# Reshaping a minibinder against a DUF1844 domain-containing protein

The surface this binder covers is mostly helical, rich in methionine and leucine, and edged with polar side chains and loops. It belongs to a DUF1844 domain-containing protein from the FCB group of bacteria. All structures and binding effects here are computed, and none of these binders has been made or assayed.

Target sequence: MAEETLSNEQQTELLFMQLVMMFQGMAMQQLGKVMNPMTQKVERDLGQAKNFIDLLSMLEAKTKGNLTDNEEKLLQQSLFDLRMNYVDEMKKADSPEESSESAENAEPKAPADTEETTESETTEGEDSAS

Starting binder, 86 residues: SKKEKKFKKKIRKYVKKELKKLKKKIKKGKISEEEKLEIIYKILEKLTEMAKDVNPFILMNLYYAKQFFKKNPDLALRYLEILPKQ

Backbone model:
Amino acid sequence: MAEETLSNEQQTELLFMQLVMMFQGMAMQQLGKVMNPMTQKVERDLGQAKNFIDLLSMLEAKTKGNLTDNEEKLLQQSLFDLRMNYVDEMKKADSPEESSESAENAEPKAPADTEETTESETTEGEDSAS
Amino acid sequence: SKKEKKFKKKIRKYVKKELKKLKKKIKKGKISEEEKLEIIYKILEKLTEMAKDVNPFILMNLYYAKQFFKKNPDLALRYLEILPKQ
Repeated sequence: MAEETLSNEQQTELLFMQLVMMFQGMAMQQLGKVMNPMTQKVERDLGQAKNFIDLLSMLEAKTKGNLTDNEEKLLQQSLFDLRMNYVDEMKKADSPEESSESAENAEPKAPADTEETTESETTEGEDSAS
Repeated sequence: SKKEKKFKKKIRKYVKKELKKLKKKIKKGKISEEEKLEIIYKILEKLTEMAKDVNPFILMNLYYAKQFFKKNPDLALRYLEILPKQ
């Protein structure tokens, strides 16, 4: 019974991990690398990706000297991966021909279980707008 | 909420059982780092499926954990050790 309850330290560690993973996930979504599981769409906004990366960088600075080894490793690994991906995506944006290749990955080539009913036929249903 | 409490009780049993099995294999040296990551990924995948009708935040956290822990099994094990105690 007592083992069902997290200590304050364990609660803080779990919340920290969840926060970092959530912001990394949001950043990866805006880098076009991860589909949003709620909308099942791939988005790409490098400005928003940078905002999430900057948020995690600020978190690193504000928490310096106050993290467990696991928390620090998680955050450092997250920032390293995000910064590498951000640089790669910025290079694609600076080279229009390479950016075109990246844009081919903007639409999820979802497996059969994702059901791509919203692809482009919904625009045909927008009758009177034109 | 009642759904969240039932879900947490379910994952507590499931994760404890699966981690016990995994730690046994690690102790006996029967598992590579790749096999360890595969087992962890399958655990996270199962948890994500169990969460889809419970709470969107829980589902999103598990989805992002599944994407994040492709590299570091020790961090993933730590996450799985403390998650069920919530």

At the outset, the binder's third helix lies across the target's Met21 and Met22 and reaches the loop bearing Val34, Pro37 and Met38. Its fourth helix covers the target's Leu14, Met17 and Leu74. Every substitution is in the binder, and each design is built on and compared with the best design so far.

## p.Leu75Asp

The substitution p.Leu75Asp is predicted to diminish binding. Leucine, in the fourth helix, rests against the target's Asn70, Lys73 and Leu74, whereas aspartate only grazes the target's Met17 and Leu74. A short, charged side chain probably cannot replace that nonpolar cover, even with a lysine nearby. Leu75 stays.

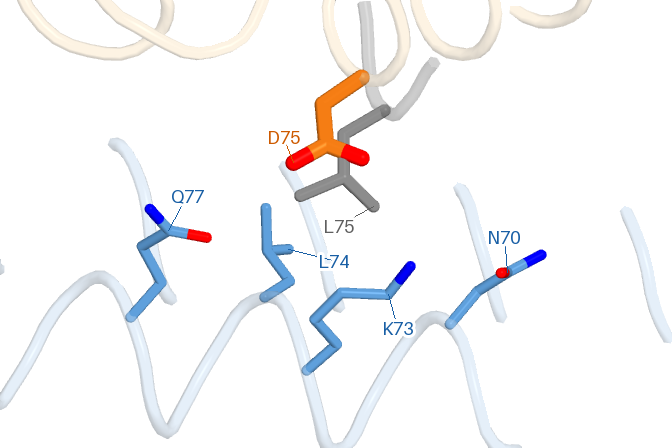
Close-up of p.Leu75Asp, with the old side chain gray, the new one orange, and the target's Asn70, Lys73, Leu74 and Gln77 blue. Each close-up shows one of several predicted models, with close polar atoms joined by dashes; the text counts only contacts that most of the models share.

## p.Tyr64Leu

With p.Tyr64Leu, binding is predicted to diminish sharply. The tyrosine, in the third helix, lies over the target's Met21, Met22, Gly25 and Gln29 and hydrogen-bonds to that glutamine. The leucine design has no reliable bound arrangement to inspect, but losing both a broad ring and its hydroxyl is a plausible cause. Tyr64 is retained.

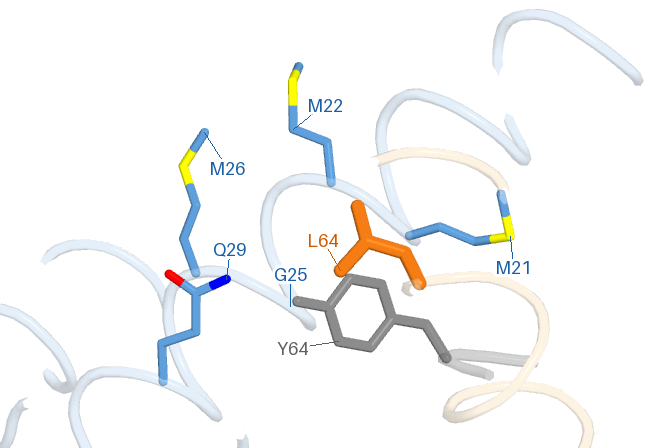
Position 64 in p.Tyr64Leu, with the target's Met21, Met22, Gly25, Met26 and Gln29.

## p.Lys16Arg

Predicted binding is essentially unchanged by p.Lys16Arg. Neither side chain at this first-helix position holds a persistent contact with the target here, and the positive charge is conserved. The lysine stays.

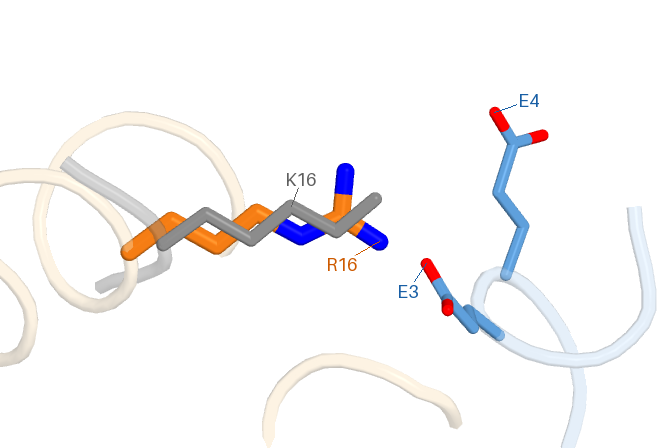
The p.Lys16Arg site beside the target's Glu3 and Glu4.

## p.Leu59Tyr

Introducing p.Leu59Tyr is predicted to boost binding. Leucine, in the third helix, only brushes the target's Met38, while tyrosine settles against both Pro37 and Met38 of that loop. Aromatic faces pair well with proline rings and methionine, which likely explains the gain. This becomes the best design so far.

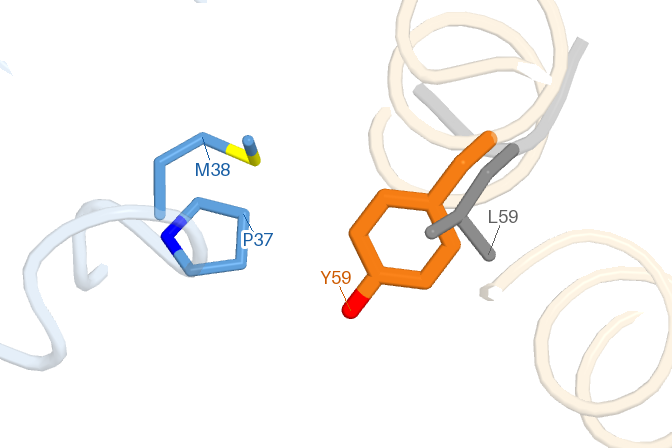
A view of p.Leu59Tyr with the target's Pro37 and Met38.

## p.Tyr64Pro

A steep drop in binding is predicted for p.Tyr64Pro. Proline touches the target's Gly25 and Val34 but gives up tyrosine's contacts with Met22, Met26 and Gln29, including the hydrogen bond. The binder's Tyr63 also loses its bond to the target's Met35 backbone. Proline may distort the helix, though the leucine result suggests that removing tyrosine is costly in itself. The substitution is dropped.

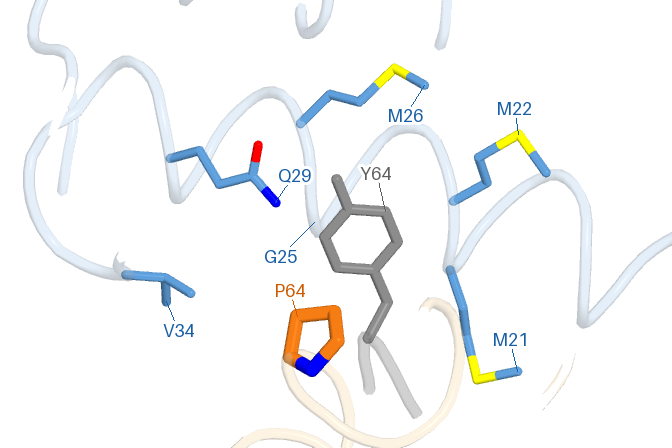
Close-up of p.Tyr64Pro among the target's Met21, Met22, Gly25, Met26, Gln29 and Val34.

## p.Leu75Phe and p.Ile82Leu

Together, p.Leu75Phe and p.Ile82Leu are predicted to boost binding. Phe75 keeps the target's Lys73 and Leu74 and exchanges Asn70 for Gln77. Leu82, farther along the fourth helix, preserves isoleucine's contacts with the target's Glu13 and Leu14 and adds Leu6 and Gln10. Better nonpolar coverage may outweigh contacts lost elsewhere, such as the binder's Phe69 against the target's Leu74. Neither substitution can be credited alone, and both carry forward.

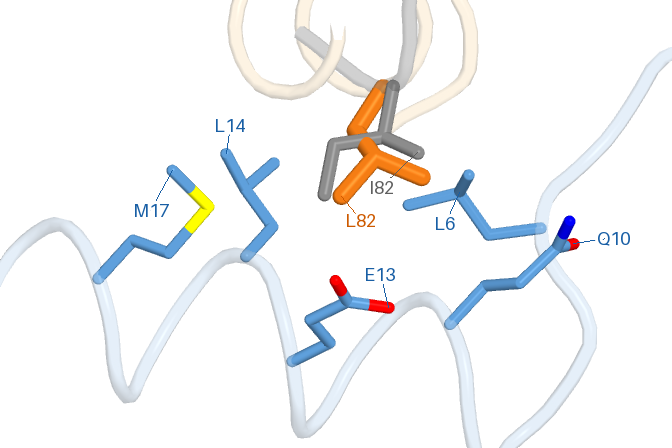
The p.Ile82Leu site with the target's Leu6, Gln10, Glu13, Leu14 and Met17.

## p.Val15Ala and p.Lys66Ala

Pairing p.Val15Ala with p.Lys66Ala is predicted to diminish binding. Neither position, in the first and third helices respectively, steadily touches the target before or after, so direct contacts do not explain this. Elsewhere the binder gains contacts with the target's Gln18 and Met22 but loses some with Leu6 and Met21. Trimming these side chains may disturb the binder's own packing. Neither is kept.

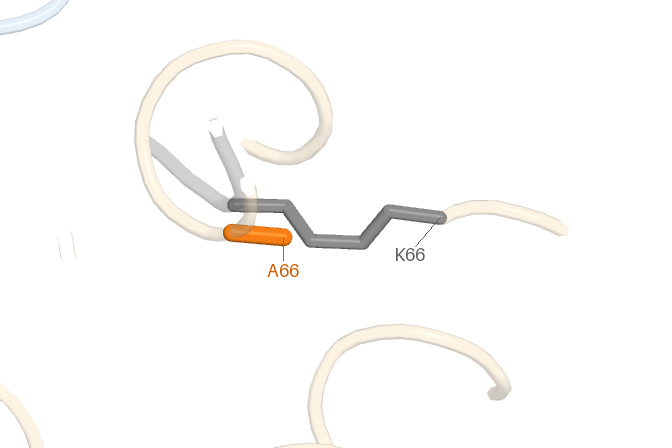
Close-up of p.Lys66Ala, with the old binder laid onto the new pose and no target residue near enough to draw.

## p.Lys71Arg and p.Asp74Glu

The combination of p.Lys71Arg and p.Asp74Glu leaves predicted binding about level. At the end of the third helix, arginine hydrogen-bonds to the target's Gln24 and leans on Met28, where lysine has no lasting partner. The binder's position 74, in the fourth helix, stays clear of the target with either acid. New contacts evidently need not bring a gain, and the pair is set aside.

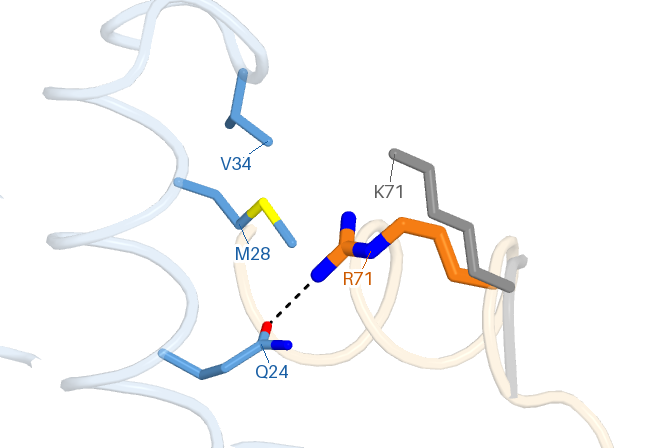
A view of p.Lys71Arg with the target's Gln24, Met28 and Val34.

## p.Lys16Arg and p.Asn72Phe

No appreciable change in binding is predicted for p.Lys16Arg with p.Asn72Phe. Arg16 loses lysine's faint contact with the target's Glu4. In the loop between the third and fourth helices, Phe72 replaces asparagine's hydrogen bond to the target's Asp81 with packing against Gln77 and Asp81. The binder's Lys71 gains a salt bridge to that aspartate, so gains and losses may cancel. Neither substitution is adopted.

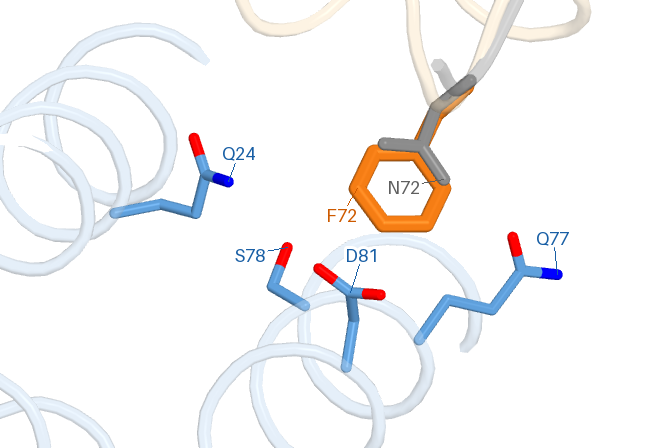
Position 72 in p.Asn72Phe, with the target's Gln24, Gln77, Ser78 and Asp81.

## p.Ser32Thr

With p.Ser32Thr, predicted binding holds steady. This binder loop position lies away from the target, so threonine's extra methyl group has nothing there to meet. Serine remains.

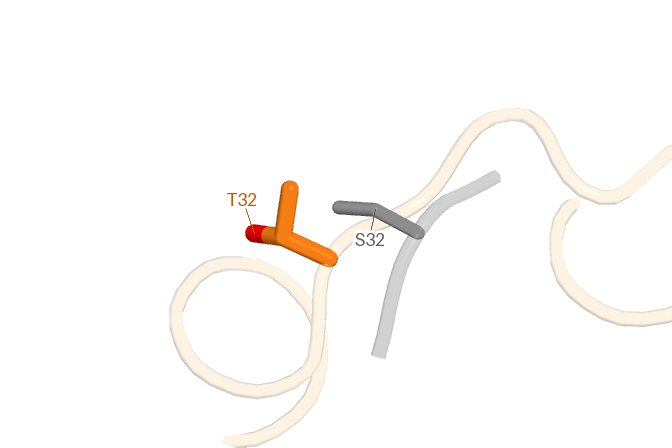
Close-up of p.Ser32Thr, with no target residue close enough to show.

## p.Asn61Gln

The substitution p.Asn61Gln is predicted to have little effect on binding. Asparagine, in the third helix, skims the target's Gln18 and Met22, and the longer glutamine rests more fully on Gln18. Meanwhile the binder's Lys85 loses a backbone hydrogen bond to the target's Leu6, perhaps offsetting any benefit. Asn61 stays.

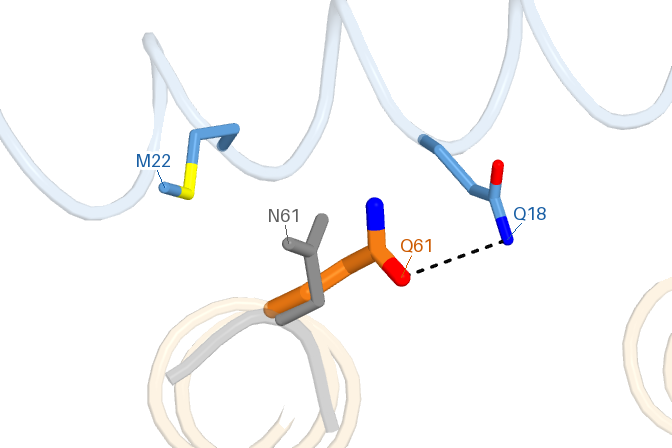
The p.Asn61Gln site beside the target's Gln18 and Met22.

## p.Lys16Arg with Tyr59, Phe75 and Leu82 in place

On this background, p.Lys16Arg makes no real difference to predicted binding. Lysine grazes the target's Glu4, and arginine grazes Glu3 and Glu4. The charges are complementary, but such glancing encounters near a chain end probably add little. Lysine is retained.

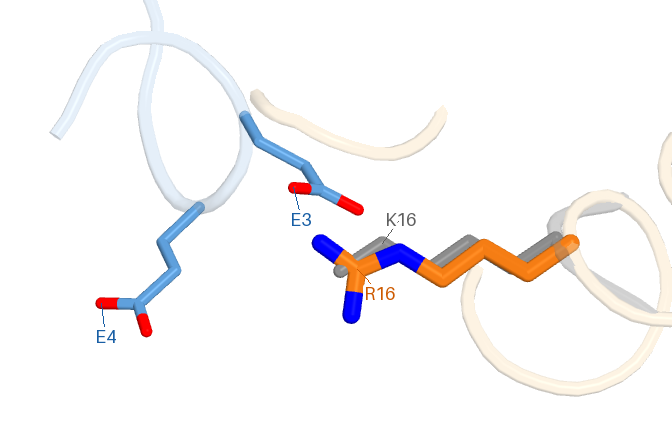
A view of p.Lys16Arg with the target's Glu3 and Glu4.

## p.Asp74Glu

On its own, p.Asp74Glu is predicted to be neutral for binding. Neither acid engages the target, which suggests this substitution was also a bystander when paired with p.Lys71Arg. The binder keeps Asp74.

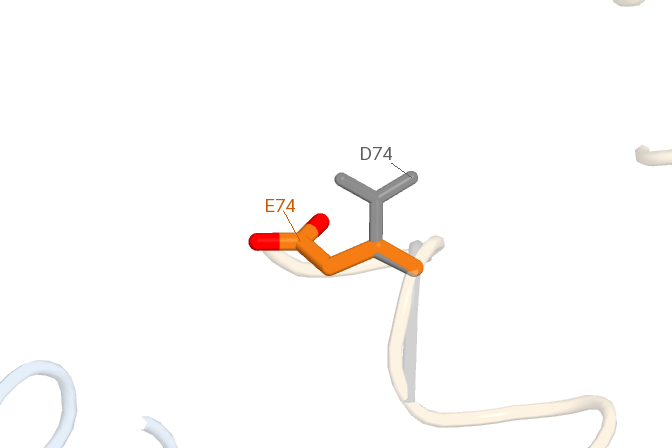
Close-up of p.Asp74Glu, with no target residue within drawing range.

## p.Tyr63Asp and p.Gln67Phe

Binding is predicted to diminish when p.Tyr63Asp accompanies p.Gln67Phe, both in the third helix. Tyr63 covers the target's Val34 and Pro37 and hydrogen-bonds to the Met35 backbone, while aspartate retains only Pro37. Phe67 lies against the target's Met28 and Val34, where glutamine merely brushes Val34. Putting a charge in place of a ring beside this nonpolar loop is the likelier cost, though the effects are not separated. Both are discarded.

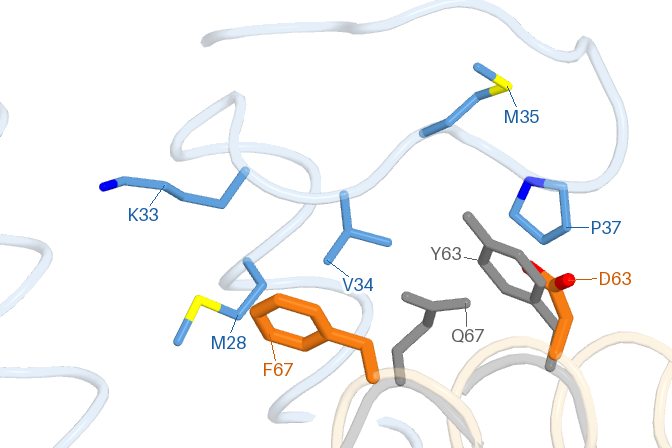
The p.Tyr63Asp and p.Gln67Phe sites with the target's Met28, Lys33, Val34, Met35 and Pro37.

## p.Phe69Asn and p.Leu82Asp

Combining p.Phe69Asn with p.Leu82Asp is predicted to diminish binding. Asn69, in the third helix, gives up phenylalanine's contact with the target's Met21. Asp82 still meets the target's Leu6 and Leu14 but loses Gln10 and Glu13, whose negative charge may repel it. Both substitutions put polar groups at nonpolar contacts, and either could be responsible. Phe69 and Leu82 stay.

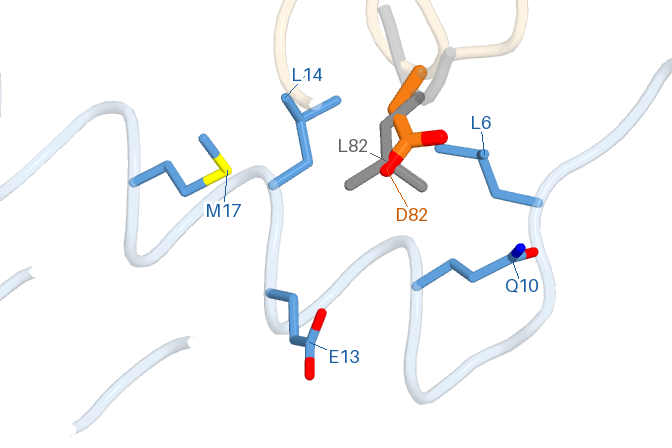
Position 82 in p.Leu82Asp, with the target's Leu6, Gln10, Glu13, Leu14 and Met17.

## p.Leu83Tyr

A boost in binding is predicted for p.Leu83Tyr. Late in the fourth helix, leucine only skims the target's Leu14 and Gln18, whereas tyrosine sits firmly on Leu14. The binder's Asn61 also gains a hydrogen bond to the target's Gln18 backbone. Fuller burial of Leu14 plausibly helps, despite the binder's Tyr79 slipping off the target's Met21 and Lys85 losing its backbone bond to the target's Leu6. The tyrosine is kept.

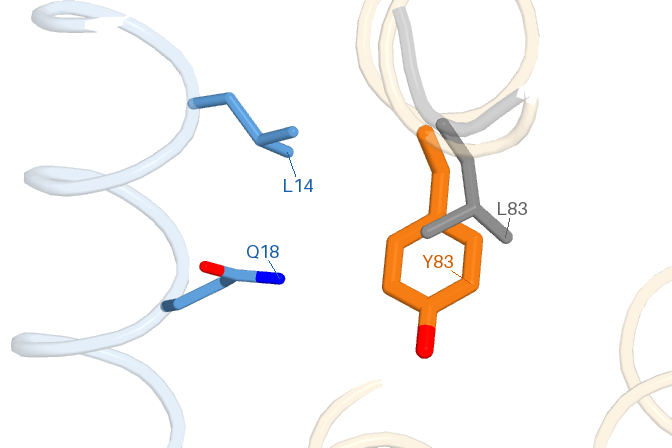
Close-up of p.Leu83Tyr beside the target's Leu14 and Gln18.

## What this target wants from a binder

The best design overall carries p.Leu59Tyr, p.Leu75Phe, p.Ile82Leu and p.Leu83Tyr. It is predicted to bind far better than the starting design, through a confidently modelled interface.

Final binder: SKKEKKFKKKIRKYVKKELKKLKKKIKKGKISEEEKLEIIYKILEKLTEMAKDVNPFIYMNLYYAKQFFKKNPDFALRYLELYPKQ

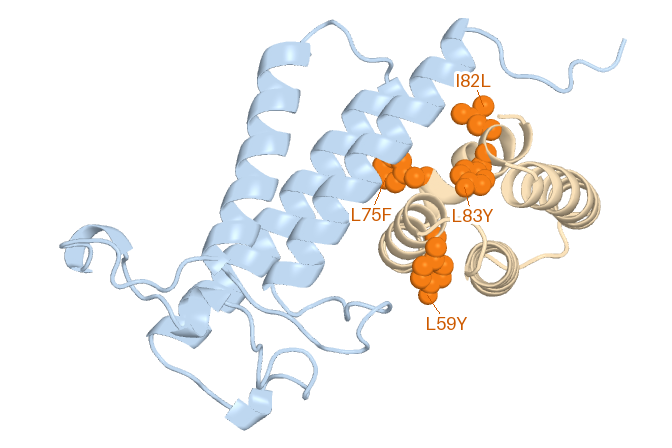
The whole final complex, with the target pale blue, the binder pale orange, and side chains that differ from the start as orange spheres.

The predictions favor aromatic side chains along the binder's third helix. Tyr64 looks especially important, covering the target's Met22, Gly25 and Met26 while hydrogen-bonding to Gln29. Tyr59 and Tyr63, with Met60, enclose the target's Pro37 loop. The binder's Phe68 spans the target's Met21 and Leu74, although it is never varied.

On the fourth helix, the predictions favor large nonpolar surfaces: Phe75 against the target's Lys73, Leu74 and Gln77, and Leu82 and Tyr83 alongside Tyr79 around the target's Leu14. Polar links complete the modelled edge, including the binder's Arg78 to the target's Glu13 and the binder's Asn72 to the target's Asp81.

They disfavor leucine or proline at binder position 64, aspartate at 75, and the paired substitutions that put polar residues at 63, 69 and 82. Trimming Val15 and Lys66 together is also unfavorable, although neither touches the target. Conservative polar swaps change little, and the predicted gains come from fitting hydrophobic side chains more fully against surface the binder already borders.